# A minibinder interface with a bacterial YciI family protein

The target is a bacterial protein of the YciI family, and the sequence used here may be a single domain of it. Its binding site combines a helical region with neighbouring strands and loops.

Target sequence: MNWYLLRLTAGRPDFAYTMTEAEQAVMGRHSAYWRGHLDEGTALIFSPVADPAGAWGLCIVQAVDAQAAAALTDADPAVVEGVGSYQVLQLFSPVLR

Starting minibinder, 73 residues: MEEEARRLNAENMRLVDEIFATIERRLREGEGKSRETLERLQERLNDLFQEVLDGGGSEEILRELEEIARELQ

Computed backbone of the complex, before any changes:
Amino acid sequence: MNWYLLRLTAGRPDFAYTMTEAEQAVMGRHSAYWRGHLDEGTALIFSPVADPAGAWGLCIVQAVDAQAAAALTDADPAVVEGVGSYQVLQLFSPVLR
Amino acid sequence: MEEEARRLNAENMRLVDEIFATIERRLREGEGKSRETLERLQERLNDLFQEVLDGGGSEEILRELEEIARELQ
């Protein structure tokens, strides 16, 4: 098992301020999706990041390899509906509690 | 209504940004409220921010954000 950082960025820089009703609904399903993985233990952390360059979404997950981690992001409603995209980065030597 | 949902989302996000900047400034400068009070308000703000990002542009969130803003005046 490896650990991966999943970074979600929206398709436009002002997304958080300009969400349509449909996009707001997608974000609700996106949140529920990751809450499910938190409950299962697949995800360790799910949080927005208050980055001065613009907020983005953080998720830390366990997966057997990068392909498995990418599959988790492919199933995210935010990706399925074309609202955002992910970077998938392996954590080299995570120190965990 | 679609237009109302967009306006409410935008208004909530503008308040989130404004309150966040105000709390950070006061923590940095040591003005006004105690550090404990500012940290409590920041925790409330963080929770409301998450709710907005989860697709929640509700009027209840707006009222709570306005309450925090008034506490900071």
């Amino acid at each position: 098992m490896n650990w991966y950082l999943l970074r979600l960025t929206a398709g436009r820089p002002d997304f958080a301020y300009t969400m349509t009703e449909a996009e707001q609904a997608v974000m609700g399903r996106h949140s529920a999706y990751w809450r499910g993985h938190l409950d299962e233990g697949t995800a360790l952390i799910f949080s927005p990041v208050a980055d001065p360059a613009g907020a983005w979404g953080l998720c830390i997950v366990q997966a057997v390899d990068a392909q498995a981690a990418a599959a988790l992001t492919d199933a995210d409603p935010a990706v399925v509906e074309g609202v955002g995209s992910y970077q998938v980065l392996q954590l080299f030597s995570p120190v965990l509690r | 209504m679609e237009e109302e949902a967009r306006r409410l989302n935008a208004e909530n996000m503008r308040l989130v940004d404004e309150i966040f900047a105000t709390i950070e400034r006061r923590l940095r400068e040591g003005e006004g409220k105690s550090r404990e009070t500012l940290e409590r308000l920041q925790e409330r703000l963080n929770d409301l921010f998450q709710e907005v990002l989860d697709g929640g542009g509700s009027e209840e969130i707006l009222r709570e954000l306005e309450e925090i803003a008034r506490e900071l005046q």

On the target, the largely helical side of the site lies between Phe15 and Arg35. Target Phe46, Ser47, Pro48, Trp56 and Gly57 form the strand side, with Ala50 and Ala55 in adjoining loops. The binder meets this surface with helices 1 and 2.

All structures and binding outcomes here are a model's in silico predictions, not measurements. Each variant makes one binder substitution in the parent sequence, meaning the best design so far, and is compared with it.

## Helix 2 at position 53

The p.Leu53Trp variant is predicted to bind more strongly than the parent sequence. Binder Leu53, on helix 2, rests against target Ala16 and Pro48. Tryptophan keeps both contacts and also reaches target Phe15, Met27, Ala55 and Trp56, while binder Asn9 loses its packing against target Met19. The broad indole ring probably fills a hydrophobic pocket between the two sides of the site that leucine only partly occupies. Trp53 is carried forward.

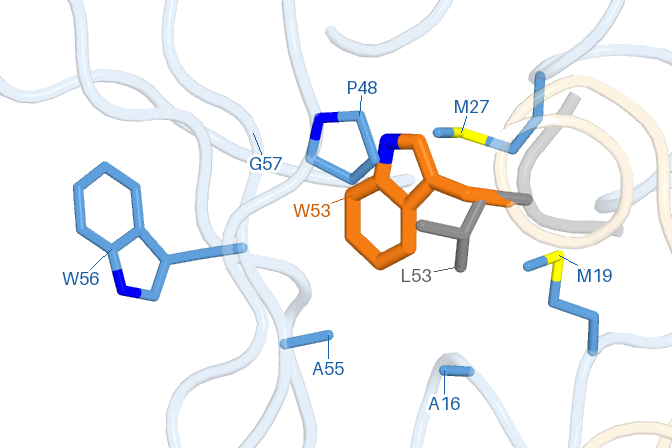
Binder p.Leu53Trp, with the old side chain gray, the new one orange, and target Ala16, Met19, Met27, Pro48, Ala55, Trp56 and Gly57 blue. Each close-up shows one of several predicted models, with close polar atoms joined by dashes; the text goes by what most predictions agree on, which may be fewer bonds.

## Helix 1 and the binder's loops

For p.Ala5Arg, the computed verdict is strongly detrimental. Binder Ala5, on helix 1, lies against target Glu21 and makes a backbone hydrogen bond to target Gln24. With arginine, the model finds no reliable placement for the binder. The long side chain may not fit so close to the target, despite the nearby opposite charge. Ala5 stays.

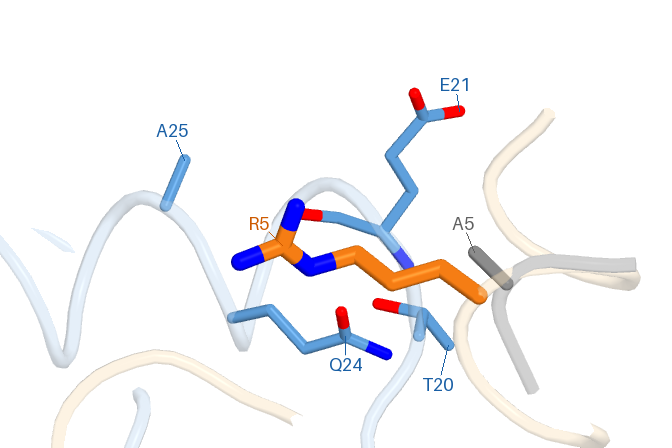
Binder p.Ala5Arg laid onto the earlier design's pose, beside target Thr20, Glu21, Gln24 and Ala25.

The p.Gly57Tyr substitution greatly weakens predicted affinity. Binder Gly57 sits in a loop and only grazes target Gln24, and the tyrosine variant has no dependable pose. A bulky ring may crowd this edge or distort the loop. The substitution is dropped.

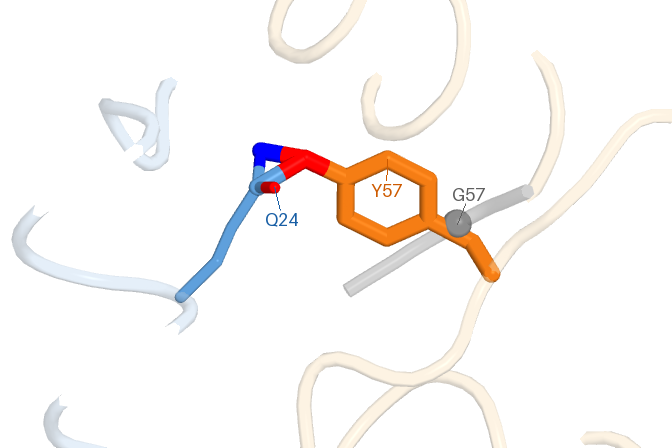
Binder p.Gly57Tyr beside target Gln24.

The model says p.Asn9Arg severely weakens the interface. From helix 1, binder Asn9 hydrogen-bonds to the backbone of target Ala16 and Tyr17. Arginine leaves the binding mode uncertain, plausibly because it is too long to reproduce the geometry of the short amide. Asn9 is retained.

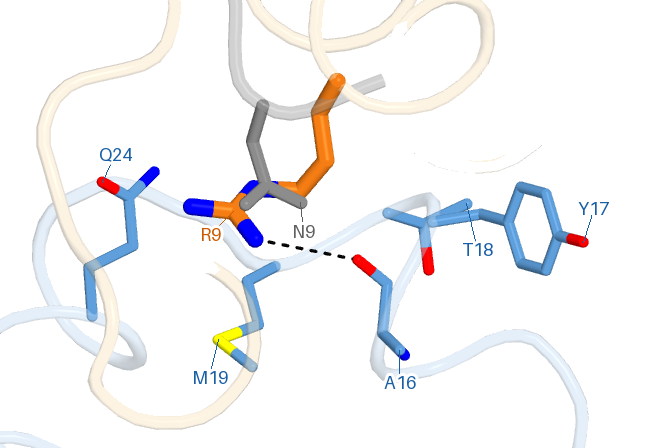
Binder p.Asn9Arg with target Ala16, Tyr17, Thr18, Met19 and Gln24.

From what the model says, p.Met1Glu likely has no effect on binding. The binder's N-terminal residue only brushes target Glu21, whether it is methionine or glutamate. So marginal a contact may explain why the added like charge is tolerated. The parent sequence is unchanged.

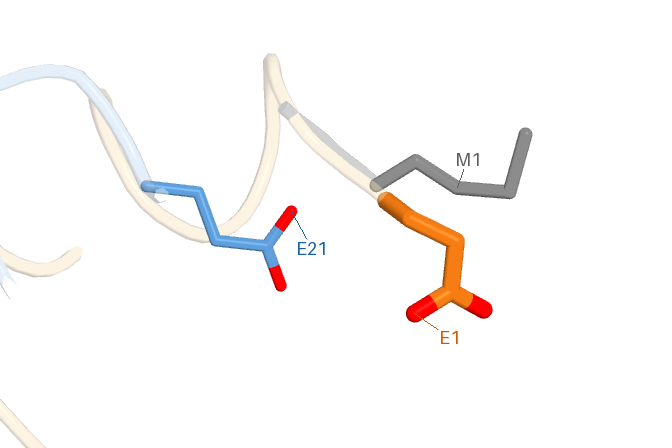
Binder p.Met1Glu near target Glu21.

The p.Gly55Ala variant is expected to bind far more weakly than the parent sequence. Binder Gly55, in the loop after helix 2, skims target Gln24, Met27 and Gly28. Adding just a methyl group leaves no convincing pose, which suggests either very little room or a backbone conformation that favors glycine. Gly55 stays.

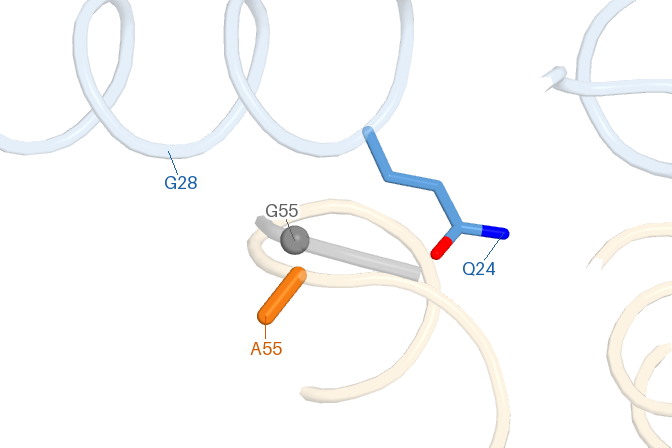
Binder p.Gly55Ala with target Gln24 and Gly28.

On p.Ala5Lys, the model's verdict is detrimental. Lysine preserves the packing against target Glu21 and adds a salt bridge to it, but the backbone hydrogen bond to target Gln24 disappears. The charge pair apparently does not repay that loss. Taken with the larger setback from arginine, this suggests that close approach matters more here than complementary charge, and the binder keeps Ala5.

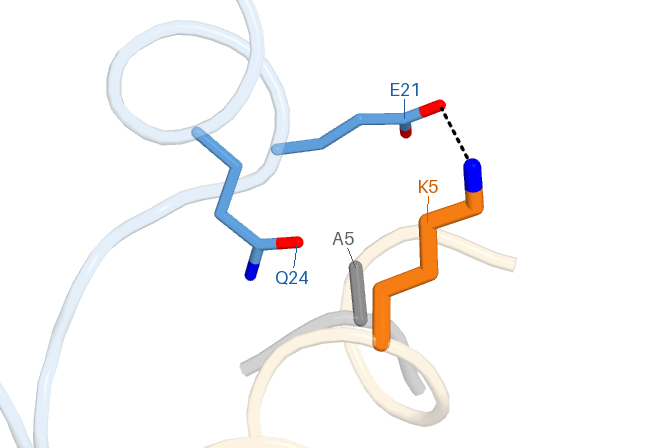
Binder p.Ala5Lys with target Glu21 and Gln24.

## The face of helix 2

The p.Phe49Tyr substitution weakens predicted affinity. Binder Phe49 packs against target Pro48 and Ala50, whereas tyrosine retains only the Ala50 contact. Accommodating a hydroxyl on this nonpolar patch may shift the ring off the proline. Phe49 is retained.

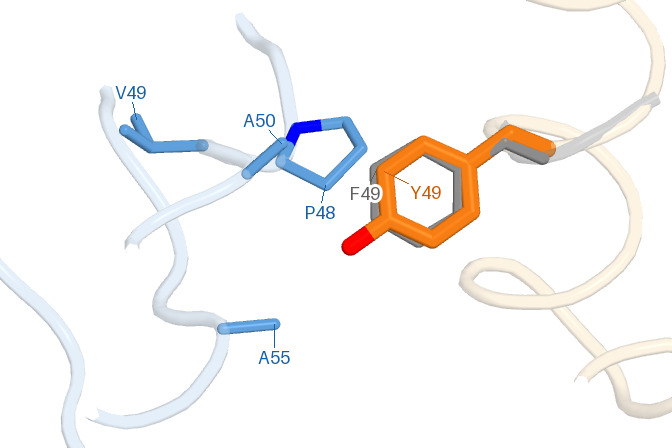
Binder p.Phe49Tyr with target Pro48, Val49, Ala50 and Ala55.

The model says p.Gln50His leaves the interface about as strong as before. Binder Gln50 leans on target Pro48, and histidine touches both that proline and target Ser47. Either polar side chain seems adequate, and the added contact brings no clear predicted gain. The parent sequence keeps Gln50.

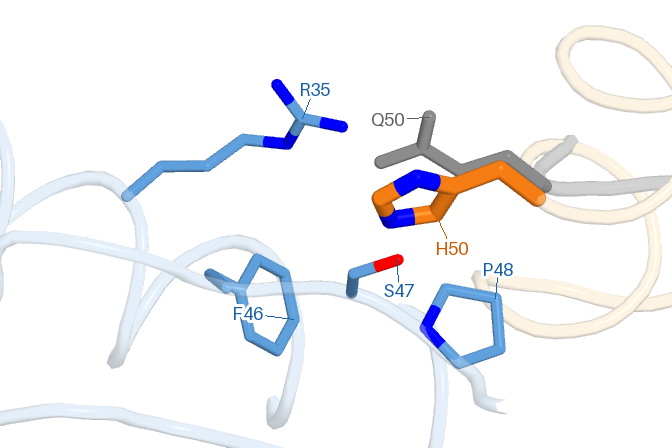
Binder p.Gln50His with target Arg35, Phe46, Ser47 and Pro48.

According to the model, p.Trp53Arg likely diminishes binding sharply. Binder Trp53 nestles among target Phe15, Ala16, Met27, Pro48, Ala55 and Trp56, while arginine yields no trustworthy pose. Size alone appears insufficient, presumably because burying a charge among these nonpolar groups is costly. Trp53 stays.

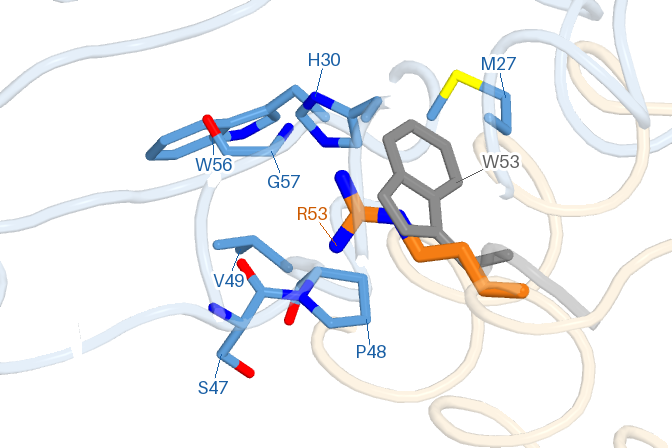
Binder p.Trp53Arg laid onto the earlier design's pose, among target Met27, His30, Ser47, Pro48, Val49, Trp56 and Gly57.

The p.Trp53Gly variant is predicted to bind far more weakly than the parent sequence. Glycine removes the side chain that makes all those contacts, and the model cannot settle on a complex. An empty pocket and a less stable helix 2 could both contribute. Trp53 is kept, and the comparison with leucine, arginine and glycine points to a need for both bulk and hydrophobicity.

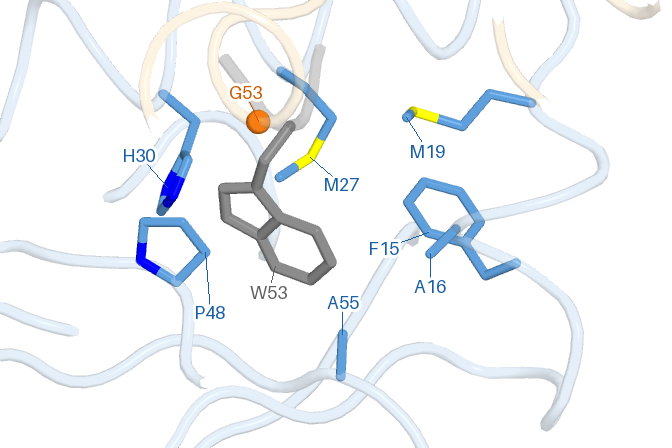
Binder p.Trp53Gly with target Phe15, Ala16, Met19, Met27, His30, Pro48 and Ala55.

## Polar contacts and the rim of the interface

For p.Asp17Leu, the computed verdict is strongly detrimental. Binder Asp17, on helix 1, hydrogen-bonds to target Tyr17. A leucine side chain cannot make that bond, which may be why the variant has no well-defined pose. Asp17 is retained.

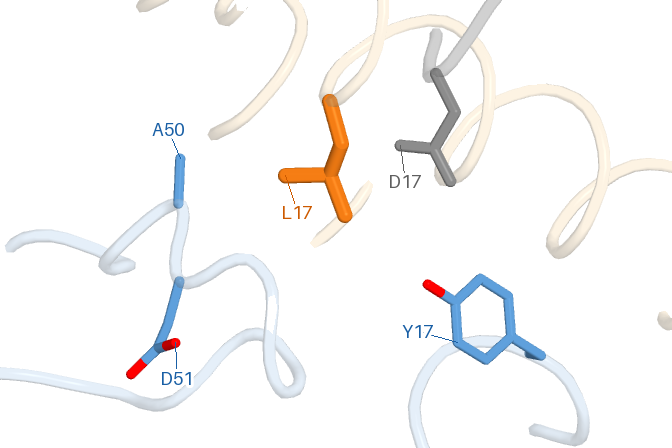
Binder p.Asp17Leu with target Tyr17, Ala50 and Asp51.

The p.Gly55His substitution greatly weakens modelled affinity. Where binder Gly55 passes lightly over target Gln24, Met27 and Gly28, histidine gives no reliable arrangement. Since alanine fares similarly, the likely problem is having a side chain here at all. Gly55 again stays.

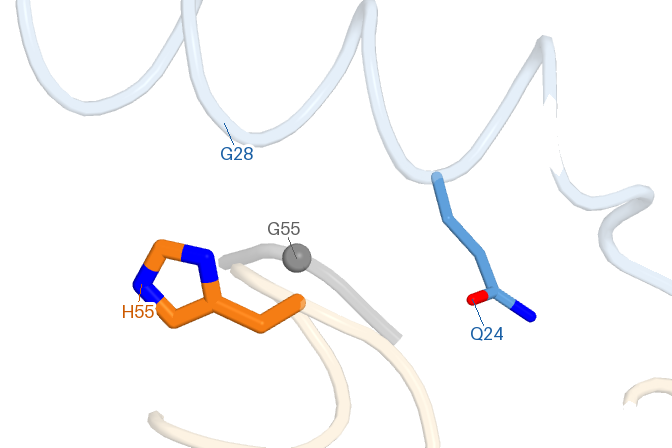
Binder p.Gly55His with target Gln24 and Gly28.

The model says p.Gly57Ala strengthens the interface. Binder Ala57 only grazes target Gln24, just as glycine does, so its own contacts do not explain the gain. Elsewhere, binder Asn9 picks up packing against target Met19 and Gln24. A methyl group may restrain the loop and subtly reseat the binder without the crowding suspected for tyrosine. Ala57 joins Trp53 in the parent sequence.

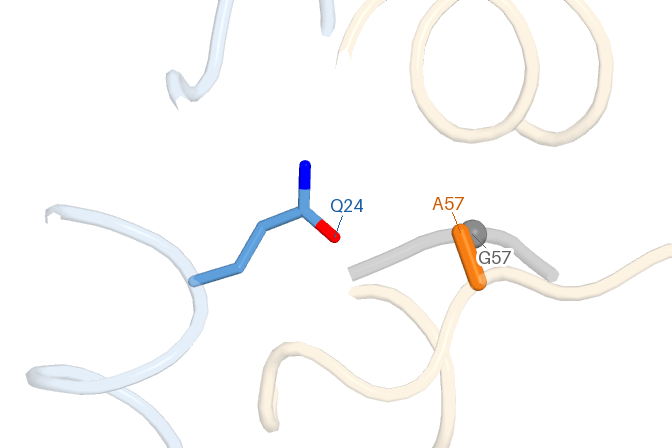
Binder p.Gly57Ala beside target Gln24.

From what the model says, p.Asp54Leu likely diminishes binding by a wide margin. In the parent sequence, Asp54 on helix 2 packs against and hydrogen-bonds to target Ser31, forms a salt bridge with target Arg35, and shares a backbone-to-backbone hydrogen bond with target Gly28. The leucine variant cannot be placed with confidence. Losing the carboxylate's polar partnerships is the probable cause, and Asp54 is kept.

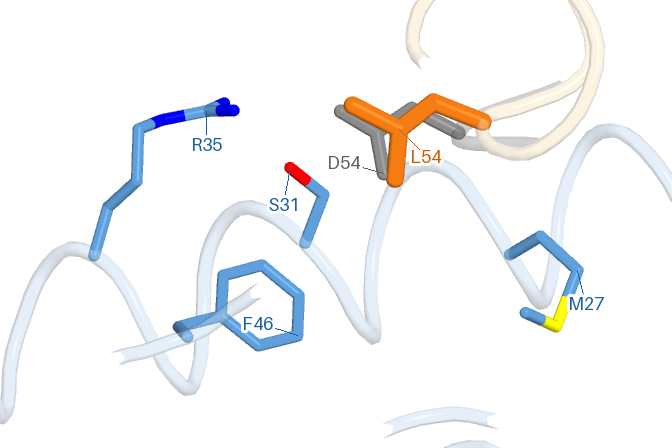
Binder p.Asp54Leu with target Met27, Ser31, Arg35 and Phe46.

The p.Asp17Leu variant, now made with binder Ala57 present, is expected to bind far more weakly than the parent sequence. Here binder Asp17 both hydrogen-bonds to and packs against target Tyr17, and leucine again leaves the pose unresolved. Hydrophobic contact seems unable to replace the polar one in either background. Asp17 stays.

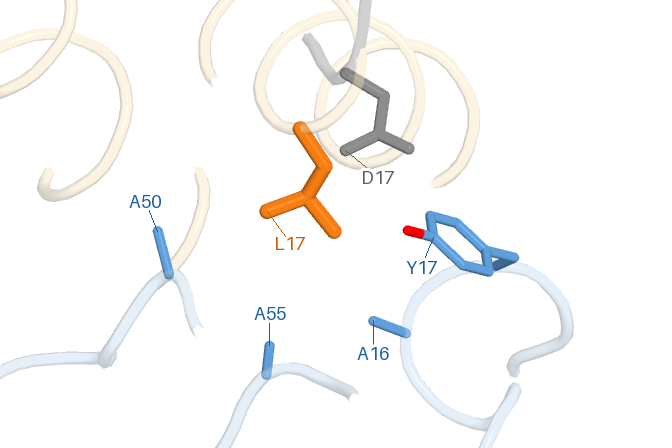
Binder p.Asp17Leu with target Ala16, Tyr17, Ala50 and Ala55.

On p.Met1Ser, the model's verdict is beneficial. Met1 has no persistent target contact in the current parent sequence, and serine makes only a glancing one with target Glu21, too little to explain the result. Serine might help cap the start of helix 1, a role it generally fills better than methionine or glutamate. Ser1 is carried forward.

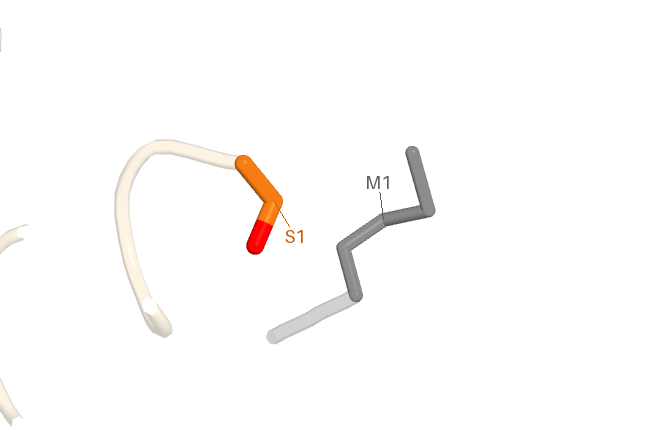
Binder p.Met1Ser, with the old binder laid onto the new pose and no target residue close enough to be drawn.

## The interface as a whole

The best design overall is p.Met1Ser + p.Leu53Trp + p.Gly57Ala. It is predicted to bind far better than the starting design, and its interface is modelled with confidence.

Final sequence: SEEEARRLNAENMRLVDEIFATIERRLREGEGKSRETLERLQERLNDLFQEVWDGGASEEILRELEEIARELQ

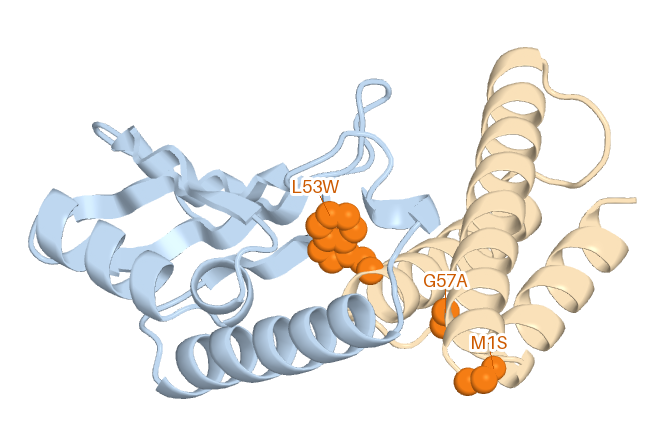
The whole final complex, with the target pale blue, the binder pale orange, and the side chains that differ from the start as orange spheres.

The predictions favor a large hydrophobic aromatic residue at binder position 53, where tryptophan spans the helical and strand sides of the site. Beside it, phenylalanine is preferred to tyrosine at binder position 49, against target Pro48 and Ala50. Binder position 50 accepts glutamine or histidine.

Around this core, they favor short polar side chains with specific partners: binder Asn9 for the backbone of target Ala16 and Tyr17, binder Asp17 for target Tyr17, and binder Asp54 for target Ser31 and Arg35. Binder Glu2, Arg6 and Met13 also contact the target, but their preferences are untested.

At the binder's edges, the predictions favor small residues: serine at position 1, alanine at 5 and 57, and glycine at 55. They argue against long basic side chains at 5 and 9, leucine in place of either interface aspartate, a side chain at 55, a bulky ring at 57, and charging or emptying the pocket that binder Trp53 fills.